# Fitting an antibody to the helices of a DUF465 protein

One glutamate stood out on our target, a bacterial DUF465 domain-containing protein: the starting antibody Fv cradled it with backbone hydrogen bonds from CDR-H3. Every structure and binding effect here came from computation rather than measurement.

Target: MQFLDETERIVAESLLSSDENFKKIYNEHIEIDKLLNKYSTKPFLTPEEQKAIKELKLKKLYGNDIMKKIVREKIAVK

Starting Fv: VH: DVQLQQSGAELVRPGASVKLSCKASGYIFTDYPMHWVKQTPVHGLEWIGAIDPKNGETAYSQKFKGKATKTADKSSSTAYMELRSLTSEDSAVYYCTIGGFFLGYLAYWGQGTLVTVSS VL: DIVMTQSPKSMSMSVGERVTLSCKASENIVYKLSWYQQKPEQSPKLLIYGVDFRHTGVPDRFTGSGSATDFTLTLSSVQAEDLADYYCGQSDYLTATFGAGTKLELK

Folding the sequences together gives this model.
């Protein structure tokens, strides 16, 4: 979880074991990364592939924001 | 554990309407669109439409516009589909299913509801 | 609406044989292709998403491949428990479409 600082990562790891919704969001974030990695190794991308990669990158950023918000809300309760 | 529990089998007359339900548990209902799928031996799986329970946004396959109406009740975590003006062609098993949070693959399926339209 | 075309409609196989199922999309769907297995009297189950990624618990003998409009599901060595209907599907947040399915039967 490279988008989180060290304190946030500790909380996120706890949430992965205790919060089923956070776990589902995280797992889909990993699936987005698998798709992005698949296309990042290609020497040539078609226009359709370029559009799809842009959409995946936007979904990844949105997923980062949601997970960071959940983690920061958990920290703020303390 | 994600579960989608569908309402029981329906035996209905031509021209009537039926309202099917799909009760969700084990996840946050408003985070995942609910899809509905028709299955017959002739056509296999046919997508009917979907609803985003967070904001009520719907989409329908062209074939099912005017036939199916979808709603969602956040307070009970239940999605509904009403089929109207039933004919024998509407006899089928109907599934509810959810996609991923960002990716749309359909990972979790209800047990199906058999609808039989008989004269 | 995107149209998904599957072939063959059915096939009869012996245990241990290699099976290849075809799926063609009416337009370029890039990575938005999934494969579903449906055993008799059961709900569909997700096998493959993103063209070639196995869903959790799916055996290694199932392999997805293809790109753009042409996609393949391969079973390297068919088991008796693999006798089912197989559907490809294109899906996104609020949309989905399915092929008509391929029935895999035991000889």
């Amino acid at each position: 979880m490279q988008f989180l600082d060290e304190t946030e990562r500790i909380v996120a790891e706890s949430l992965l074991s205790s919060d089923e919704n956070f776990k589902k969001i995280y797992n889909e974030h990993i699936e987005i990364d698998k798709l992005l990695n698949k296309y990042s190794t290609k020497p040539f991308l078609t226009p359709e592939e370029q559009k799809a990669i842009k959409e995946l990158k936007l979904k990844k950023l949105y997923g980062n924001d949601i997970m960071k918000k959940i983690v920061r809300e958990k920290i703020a309760v303390k | 554990d994600v579960q989608l529990q569908q309402s029981g089998a329906e035996l209905v007359r031509p021209g009537a309407s039926v309202k099917l339900s799909c009760k969700a548990s084990g996840y946050i209902f408003t985070d995942y669109p609910m899809h509905w799928v028709k299955q017959t031996p002739v056509h296999g799986l046919e997508w009917i439409g979907a609803i985003d329970p967070k904001n009520g946004e719907t989409a329908y396959s062209q074939k099912f516009k005017g036939k199916a109406t979808k709603t969602a009740d956040k307070s009970s975590s239940t999605a509904y589909m009403e089929l109207r003006s039933l004919t024998s062609e509407d006899s089928a098993v109907y599934y509810c299913t959810i996609g991923g949070f960002f990716l749309g693959y359909l990972a979790y399926w209800g047990q199906g509801t058999l609808v039989t339209v008989s004269s | 609406d995107i149209v998904m075309t599957q072939s063959p409609k059915s096939m009869s196989m012996s245990v241990g044989e290699r099976v290849t199922l075809s799926c063609k999309a009416s337009e370029n769907i890039v990575y938005k292709l999934s494969w579903y297995q449906q055993k008799p009297e059961q709900s569909p189950k997700l096998l493959i998403y993103g063209v070639d990624f196995r869903h959790t618990g799916v055996p290694d003998r199932f392999t997805g491949s293809g790109s753009a409009t042409d996609f393949t599901l391969t079973l390297s060595s068919v088991q008796a428990e693999d006798l089912a209907d197989y559907y490809c599907g294109q899906s996104d947040y609020l949309t989905a479409t399915f092929g008509a399915g391929t029935k895999l039967e035991l000889k």

That glutamate was Glu28. Around it, CDR-H3 lay against a largely hydrophobic helical surface, with CDR-H1 near Asn21 and Lys24, and VL reaching across Leu35 and Leu56.

Numbering ran sequentially along each chain, without an antibody scheme. Binder residues carry VH or VL; all others belong to the target. Each mutant was built on and compared with the reference, the best design so far.

## 1. VH Leu103Phe and VL Tyr49Asn

VH Leu103 nestled among Glu28, Glu31, Ile32 and Leu35, while framework VL Tyr49 leaned on Glu31. Replacing both was predicted to be severely damaging. No reliable pose emerged, so we could only speculate that phenylalanine crowded the site or asparagine left Glu31 uncovered.

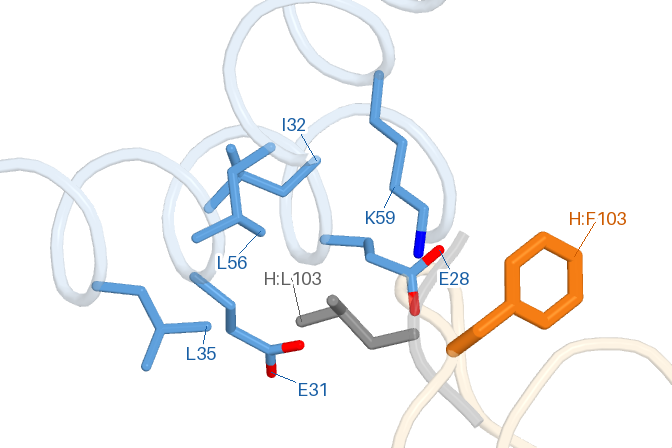
VH Leu103Phe, overlaid on the reference pose near Glu28, Ile32 and Leu35, with the old side chain gray, the new orange and target residues blue. These views use one predicted model apiece and draw its polar contacts as dashes; some don't hold up in repeat predictions, and the text doesn't count them.

## 2. VL Asn28Gln and Tyr31Leu

In CDR-L1, VL Asn28 touched Glu48, and VL Tyr31 covered Leu35, Ala52 and Leu56. This mutant was computed to be unfavorable. The glutamine only grazed Glu48, and the leucine lost Leu35, perhaps lacking the ring's reach.

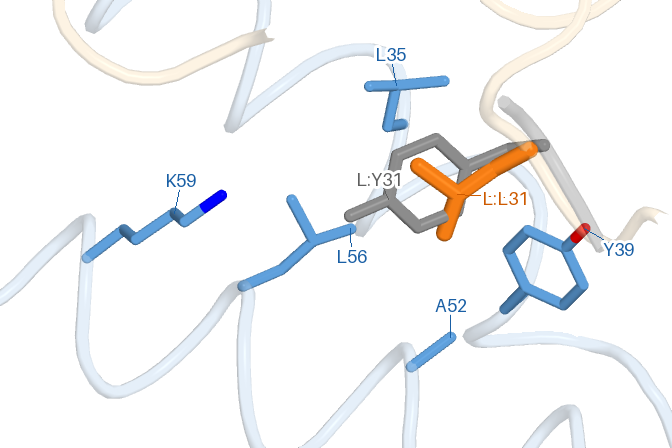
VL Tyr31Leu beside Leu35, Ala52 and Leu56.

## 3. VH Phe102Tyr and VL Phe53Glu

VH Phe102 sat in a hollow lined by Ile32, Lys59, Tyr62, Gly63 and Ile66; VL Phe53 rested on Lys34 and Leu35. The replacements were predicted to weaken binding drastically, and the complex could not be modelled with confidence. Both put polar groups against greasy surfaces, where shedding water might have been costly.

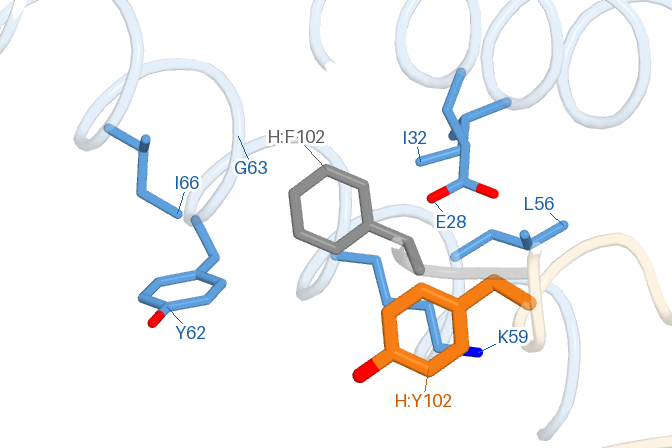
VH Phe102Tyr, overlaid on the reference pose near Ile32, Tyr62 and Gly63.

## 4. VH Tyr32Trp and VL Tyr49Asn

VH Tyr32 lay against Lys24, and VL Tyr49 against Glu31. The pair was computed to be highly unfavorable, again without a trustworthy pose. Sharing VL Tyr49Asn with mutant 1 cast suspicion on that replacement, although tryptophan's bulk could also have mattered.

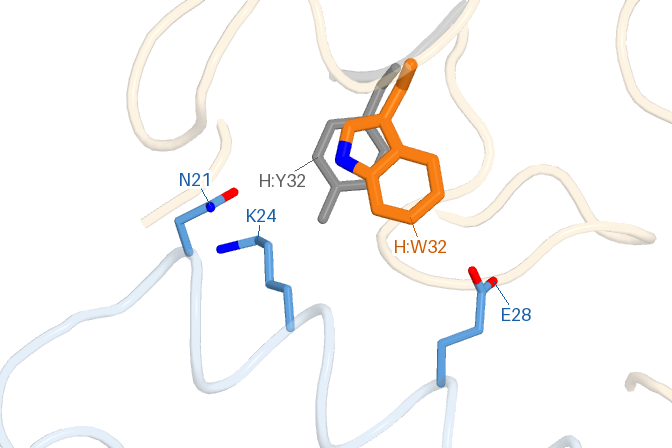
VH Tyr32Trp, overlaid on the reference pose near Asn21, Lys24 and Glu28.

## 5. VH Gly100Thr and Phe102Leu

VH Gly100 scarcely reached Glu28, while VH Phe102 filled the hollow beside Gly63. These replacements were predicted to strengthen binding, and both entered the reference.

Threonine added a hydrogen bond to Glu28. Leucine made fewer hydrophobic contacts but kept the backbone bonds to Glu28 and Lys59. A hydroxyl suits a carboxylate, and a smaller side chain may have seated the loop more comfortably; we could not divide the credit.

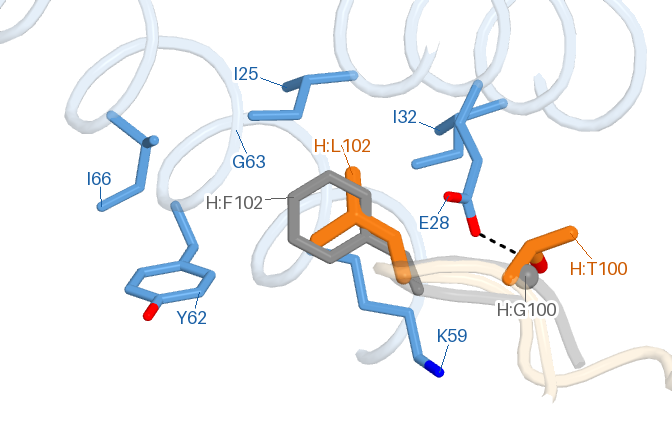
VH Gly100Thr and Phe102Leu around Glu28, Ile32 and Tyr62.

## 6. VH Asp31Tyr and Phe101Leu

VH Asp31 had no lasting partner; VH Phe101 touched Ile25, Tyr62 and Ile66. The combination was predicted to be advantageous and became the reference.

Tyrosine now reached Ile66, while leucine preserved phenylalanine's contacts, including its backbone bond to Glu28. Extra hydrophobic coverage or an easier fit for leucine could have explained the gain.

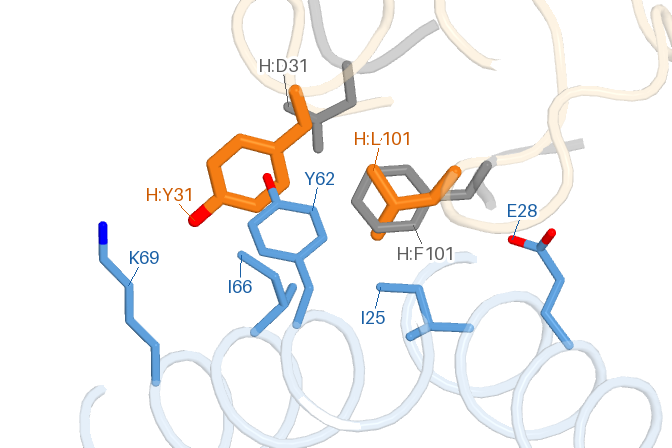
VH Asp31Tyr and Phe101Leu near Ile25, Tyr62 and Ile66.

## 7. VH Leu102Phe and VL Val30Phe

VH Leu102 occupied the hollow, and VL Val30 touched Tyr39, Glu48, Glu49 and Ala52. Enlarging both was computed to be unfavorable.

VH Phe102 gained Ile25 and His29, but both it and VH Thr100 lost their hydrogen bonds to Glu28. VL Phe30 kept only Glu48 and Ala52. Added bulk may have disturbed the grip on the glutamate.

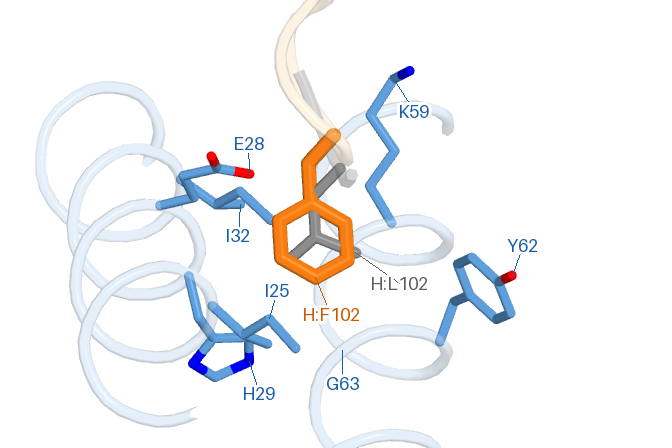
VH Leu102Phe among Ile25, Glu28, His29 and Ile32.

## 8. VH Ala107Asp and Tyr108Asp

At the base of CDR-H3, VH Ala107 made no persistent contact, while VH Tyr108 lay against Lys24 and hydrogen-bonded to it. The mutant was computed to be favorable, so both aspartates were carried forward.

Each formed a salt bridge with Lys24, whose positive charge probably suited carboxylates better than a neutral ring. VH Ile28 also gained a backbone bond to Asn21.

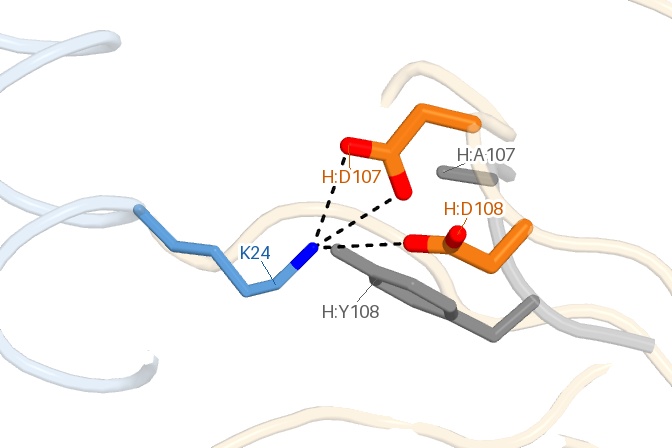
VH Ala107Asp and Tyr108Asp beside Lys24.

## 9. VH Ile28Thr and Leu101Phe

VH Ile28 held Asn21, and VH Leu101 touched Ile25 and Tyr62. Together, the replacements were predicted to weaken binding.

Phenylalanine reached Ile66, but the backbone bonds joining VH positions 28 and 32 to Asn21 disappeared. Either replacement might have nudged CDR-H1 out of place.

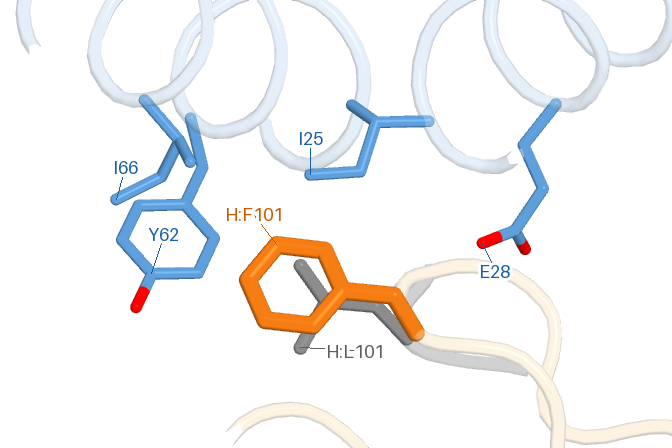
VH Leu101Phe near Ile25, Tyr62 and Ile66.

## 10. VH Pro33Leu and VL Val30Thr

VH Pro33 stood clear of the target, while VL Val30 sat between Tyr39 and Ala52. This pair was predicted to be tolerated, with no real gain, and the reference stayed.

Leucine found no partner, and threonine gave up Tyr39 and Glu49. Those contacts appeared dispensable, suggesting that their loss alone had not explained mutant 7.

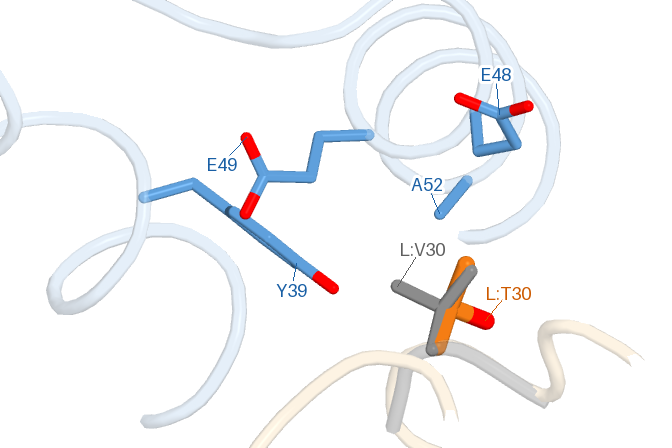
VL Val30Thr beside Tyr39, Glu48, Glu49 and Ala52.

## 11. VH Gly26Phe and Tyr31Arg

VH Gly26 brushed Glu20, and VH Tyr31 now spanned Asn21, Ile25 and Ile70. The computed effect was essentially neutral, so neither replacement was kept. Phenylalanine made no stable contact and arginine retained only Ile25, hinting that this edge did not require an aromatic ring.

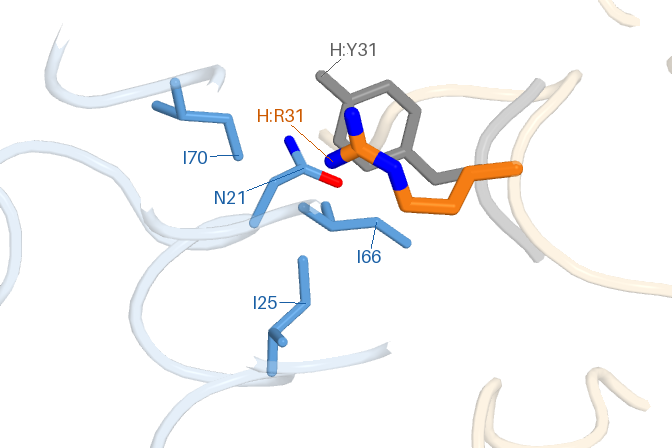
VH Tyr31Arg near Asn21, Ile25 and Ile70.

## 12. VH Asp107Ala and VL Tyr31Leu

VH Asp107 paired with Lys24. VL Tyr31 covered Leu35, Tyr39, Ala52 and Leu56 and hydrogen-bonded to Glu55. Exchanging them was predicted to be damaging.

Alanine forfeited the salt bridge; leucine lost Glu55 and, as in mutant 2, Leu35. Either loss could have accounted for the decline.

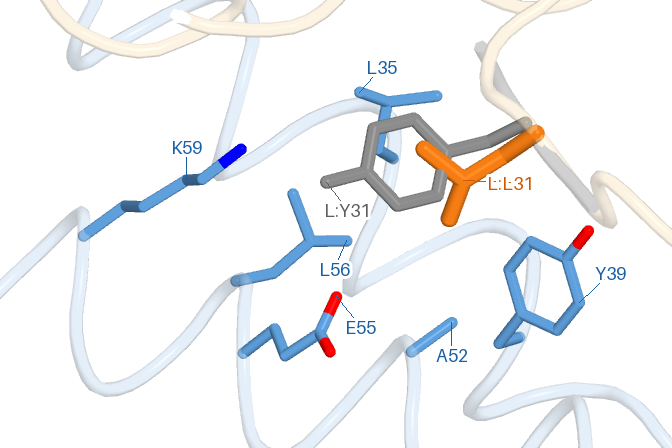
VL Tyr31Leu among Leu35, Tyr39, Glu55 and Leu56.

## 13. VH Gly26Ala and Tyr27Trp

VH Gly26 and VH Tyr27 only skimmed Glu20 and Asn21, respectively. Predicted binding hardly changed, and we retained the reference.

Alanine stayed out of contact. Tryptophan spread over Glu20, Asn21 and Lys24, but VH Ile28 let go of Asn21, so gains and losses may have cancelled.

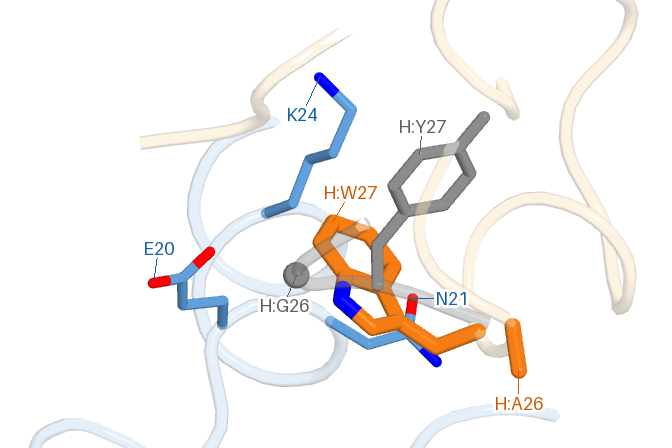
VH Gly26Ala and Tyr27Trp near Glu20, Asn21 and Lys24, with the old binder overlaid on the new pose.

## 14. VL Tyr31Val and Gly50Phe

VL Tyr31 stretched from Leu35 to Glu55 and Leu56, while VL Gly50 lay just short of Leu35 and Lys38. This mutant was computed to be strongly unfavorable.

Valine touched only Tyr39. Phenylalanine reached Leu35 but apparently could not make up for the lost tyrosine, and may itself have crowded the interface.

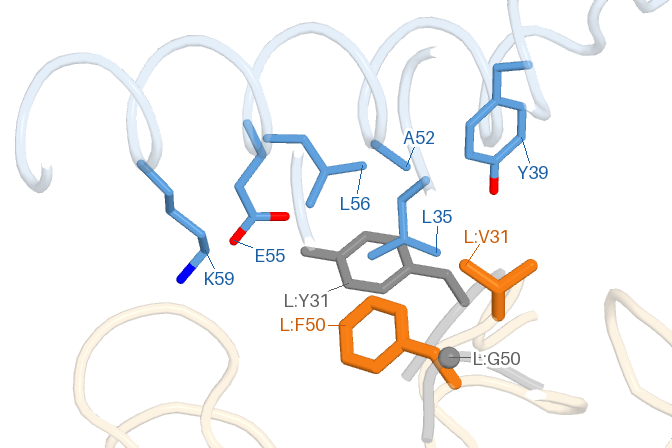
VL Tyr31Val and Gly50Phe around Leu35, Tyr39 and Leu56.

## 15. VL Lys32Ile and Phe53Asp

VL Lys32 formed a salt bridge with Glu55, and VL Phe53 covered Lys34, Leu35 and Lys38. Weaker binding was predicted for this pair.

Isoleucine found no partner. Aspartate paired with Lys34, but gave up the ring's packing and approached the like-charged Glu31. The new salt bridge probably could not repay those costs.

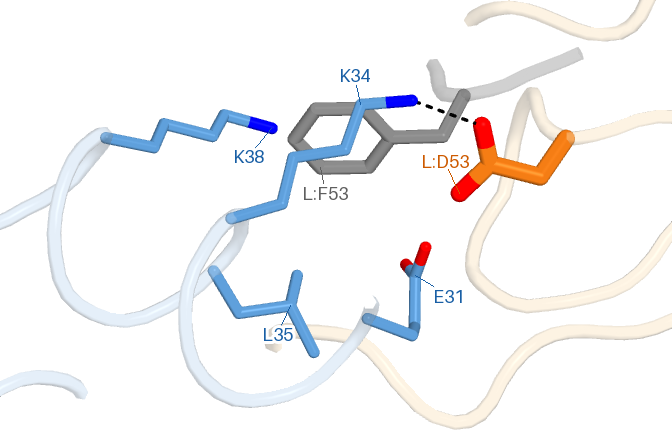
VL Phe53Asp among Glu31, Lys34, Leu35 and Lys38.

## 16. VH Tyr31Glu and Leu101Ile

VH Tyr31 touched Asn21, Ile25 and Ile70; VH Leu101 touched Ile25 and Tyr62. Both replacements together were predicted to be tolerated but no better, leaving the reference in place.

Glutamate merely grazed Asn21, and isoleucine kept Ile25 and the backbone bond to Glu28. With mutant 11, this suggested that VH position 31 was permissive, and that leucine may have mattered more in mutant 6.

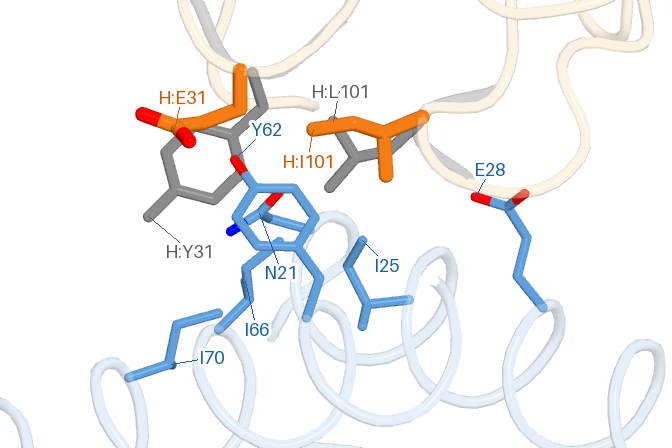
VH Tyr31Glu and Leu101Ile near Asn21, Ile25, Glu28 and Tyr62.

## What the predictions favored

The best design was mutant 8, carrying VH Asp31Tyr, Gly100Thr, Phe101Leu, Phe102Leu, Ala107Asp and Tyr108Asp. It had a confidently modelled interface and was predicted to bind far better than the starting Fv.

Final Fv: VH: DVQLQQSGAELVRPGASVKLSCKASGYIFTYYPMHWVKQTPVHGLEWIGAIDPKNGETAYSQKFKGKATKTADKSSSTAYMELRSLTSEDSAVYYCTIGTLLLGYLDDWGQGTLVTVSS VL: DIVMTQSPKSMSMSVGERVTLSCKASENIVYKLSWYQQKPEQSPKLLIYGVDFRHTGVPDRFTGSGSATDFTLTLSSVQAEDLADYYCGQSDYLTATFGAGTKLELK

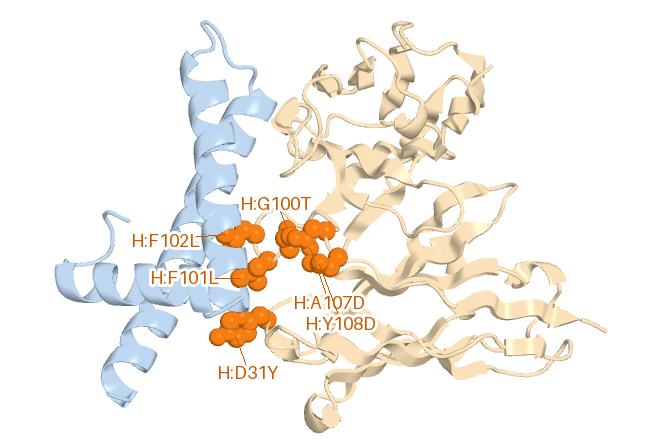
The final complex, with the target pale blue, the binder pale orange and the side chains that differ from the start as orange spheres.

Because replacements came in pairs, individual preferences remained inferences. At the center, the predictions favored surrounding Glu28 with hydrogen bonds, from VH Thr100 and the backbone of VH 101 to 103. Those positions suited aliphatic side chains, leucine or perhaps isoleucine at VH 101, against Ile25, Ile32, Leu35 and Tyr62.

On the flanks, they favored complementary charge: VH Asp107 and Asp108 at Lys24, and VL Lys32 at Glu55. The untested salt bridges from VL Asp52 to Lys38 and VL Asp92 to Lys59 fitted that pattern. Aromatic rings appeared worth keeping at VL 31, 49 and 53, over Leu56, Glu31 and Leu35, whereas VH 26 and 31 allowed variety.

The predictions argued against aromatic bulk at VH 101 to 103, shrinking VL Tyr31, asparagine at VL 49 and acids at VL 53. Above all, they favored compact hydrophobic packing that left the hydrogen bonds to Glu28 intact.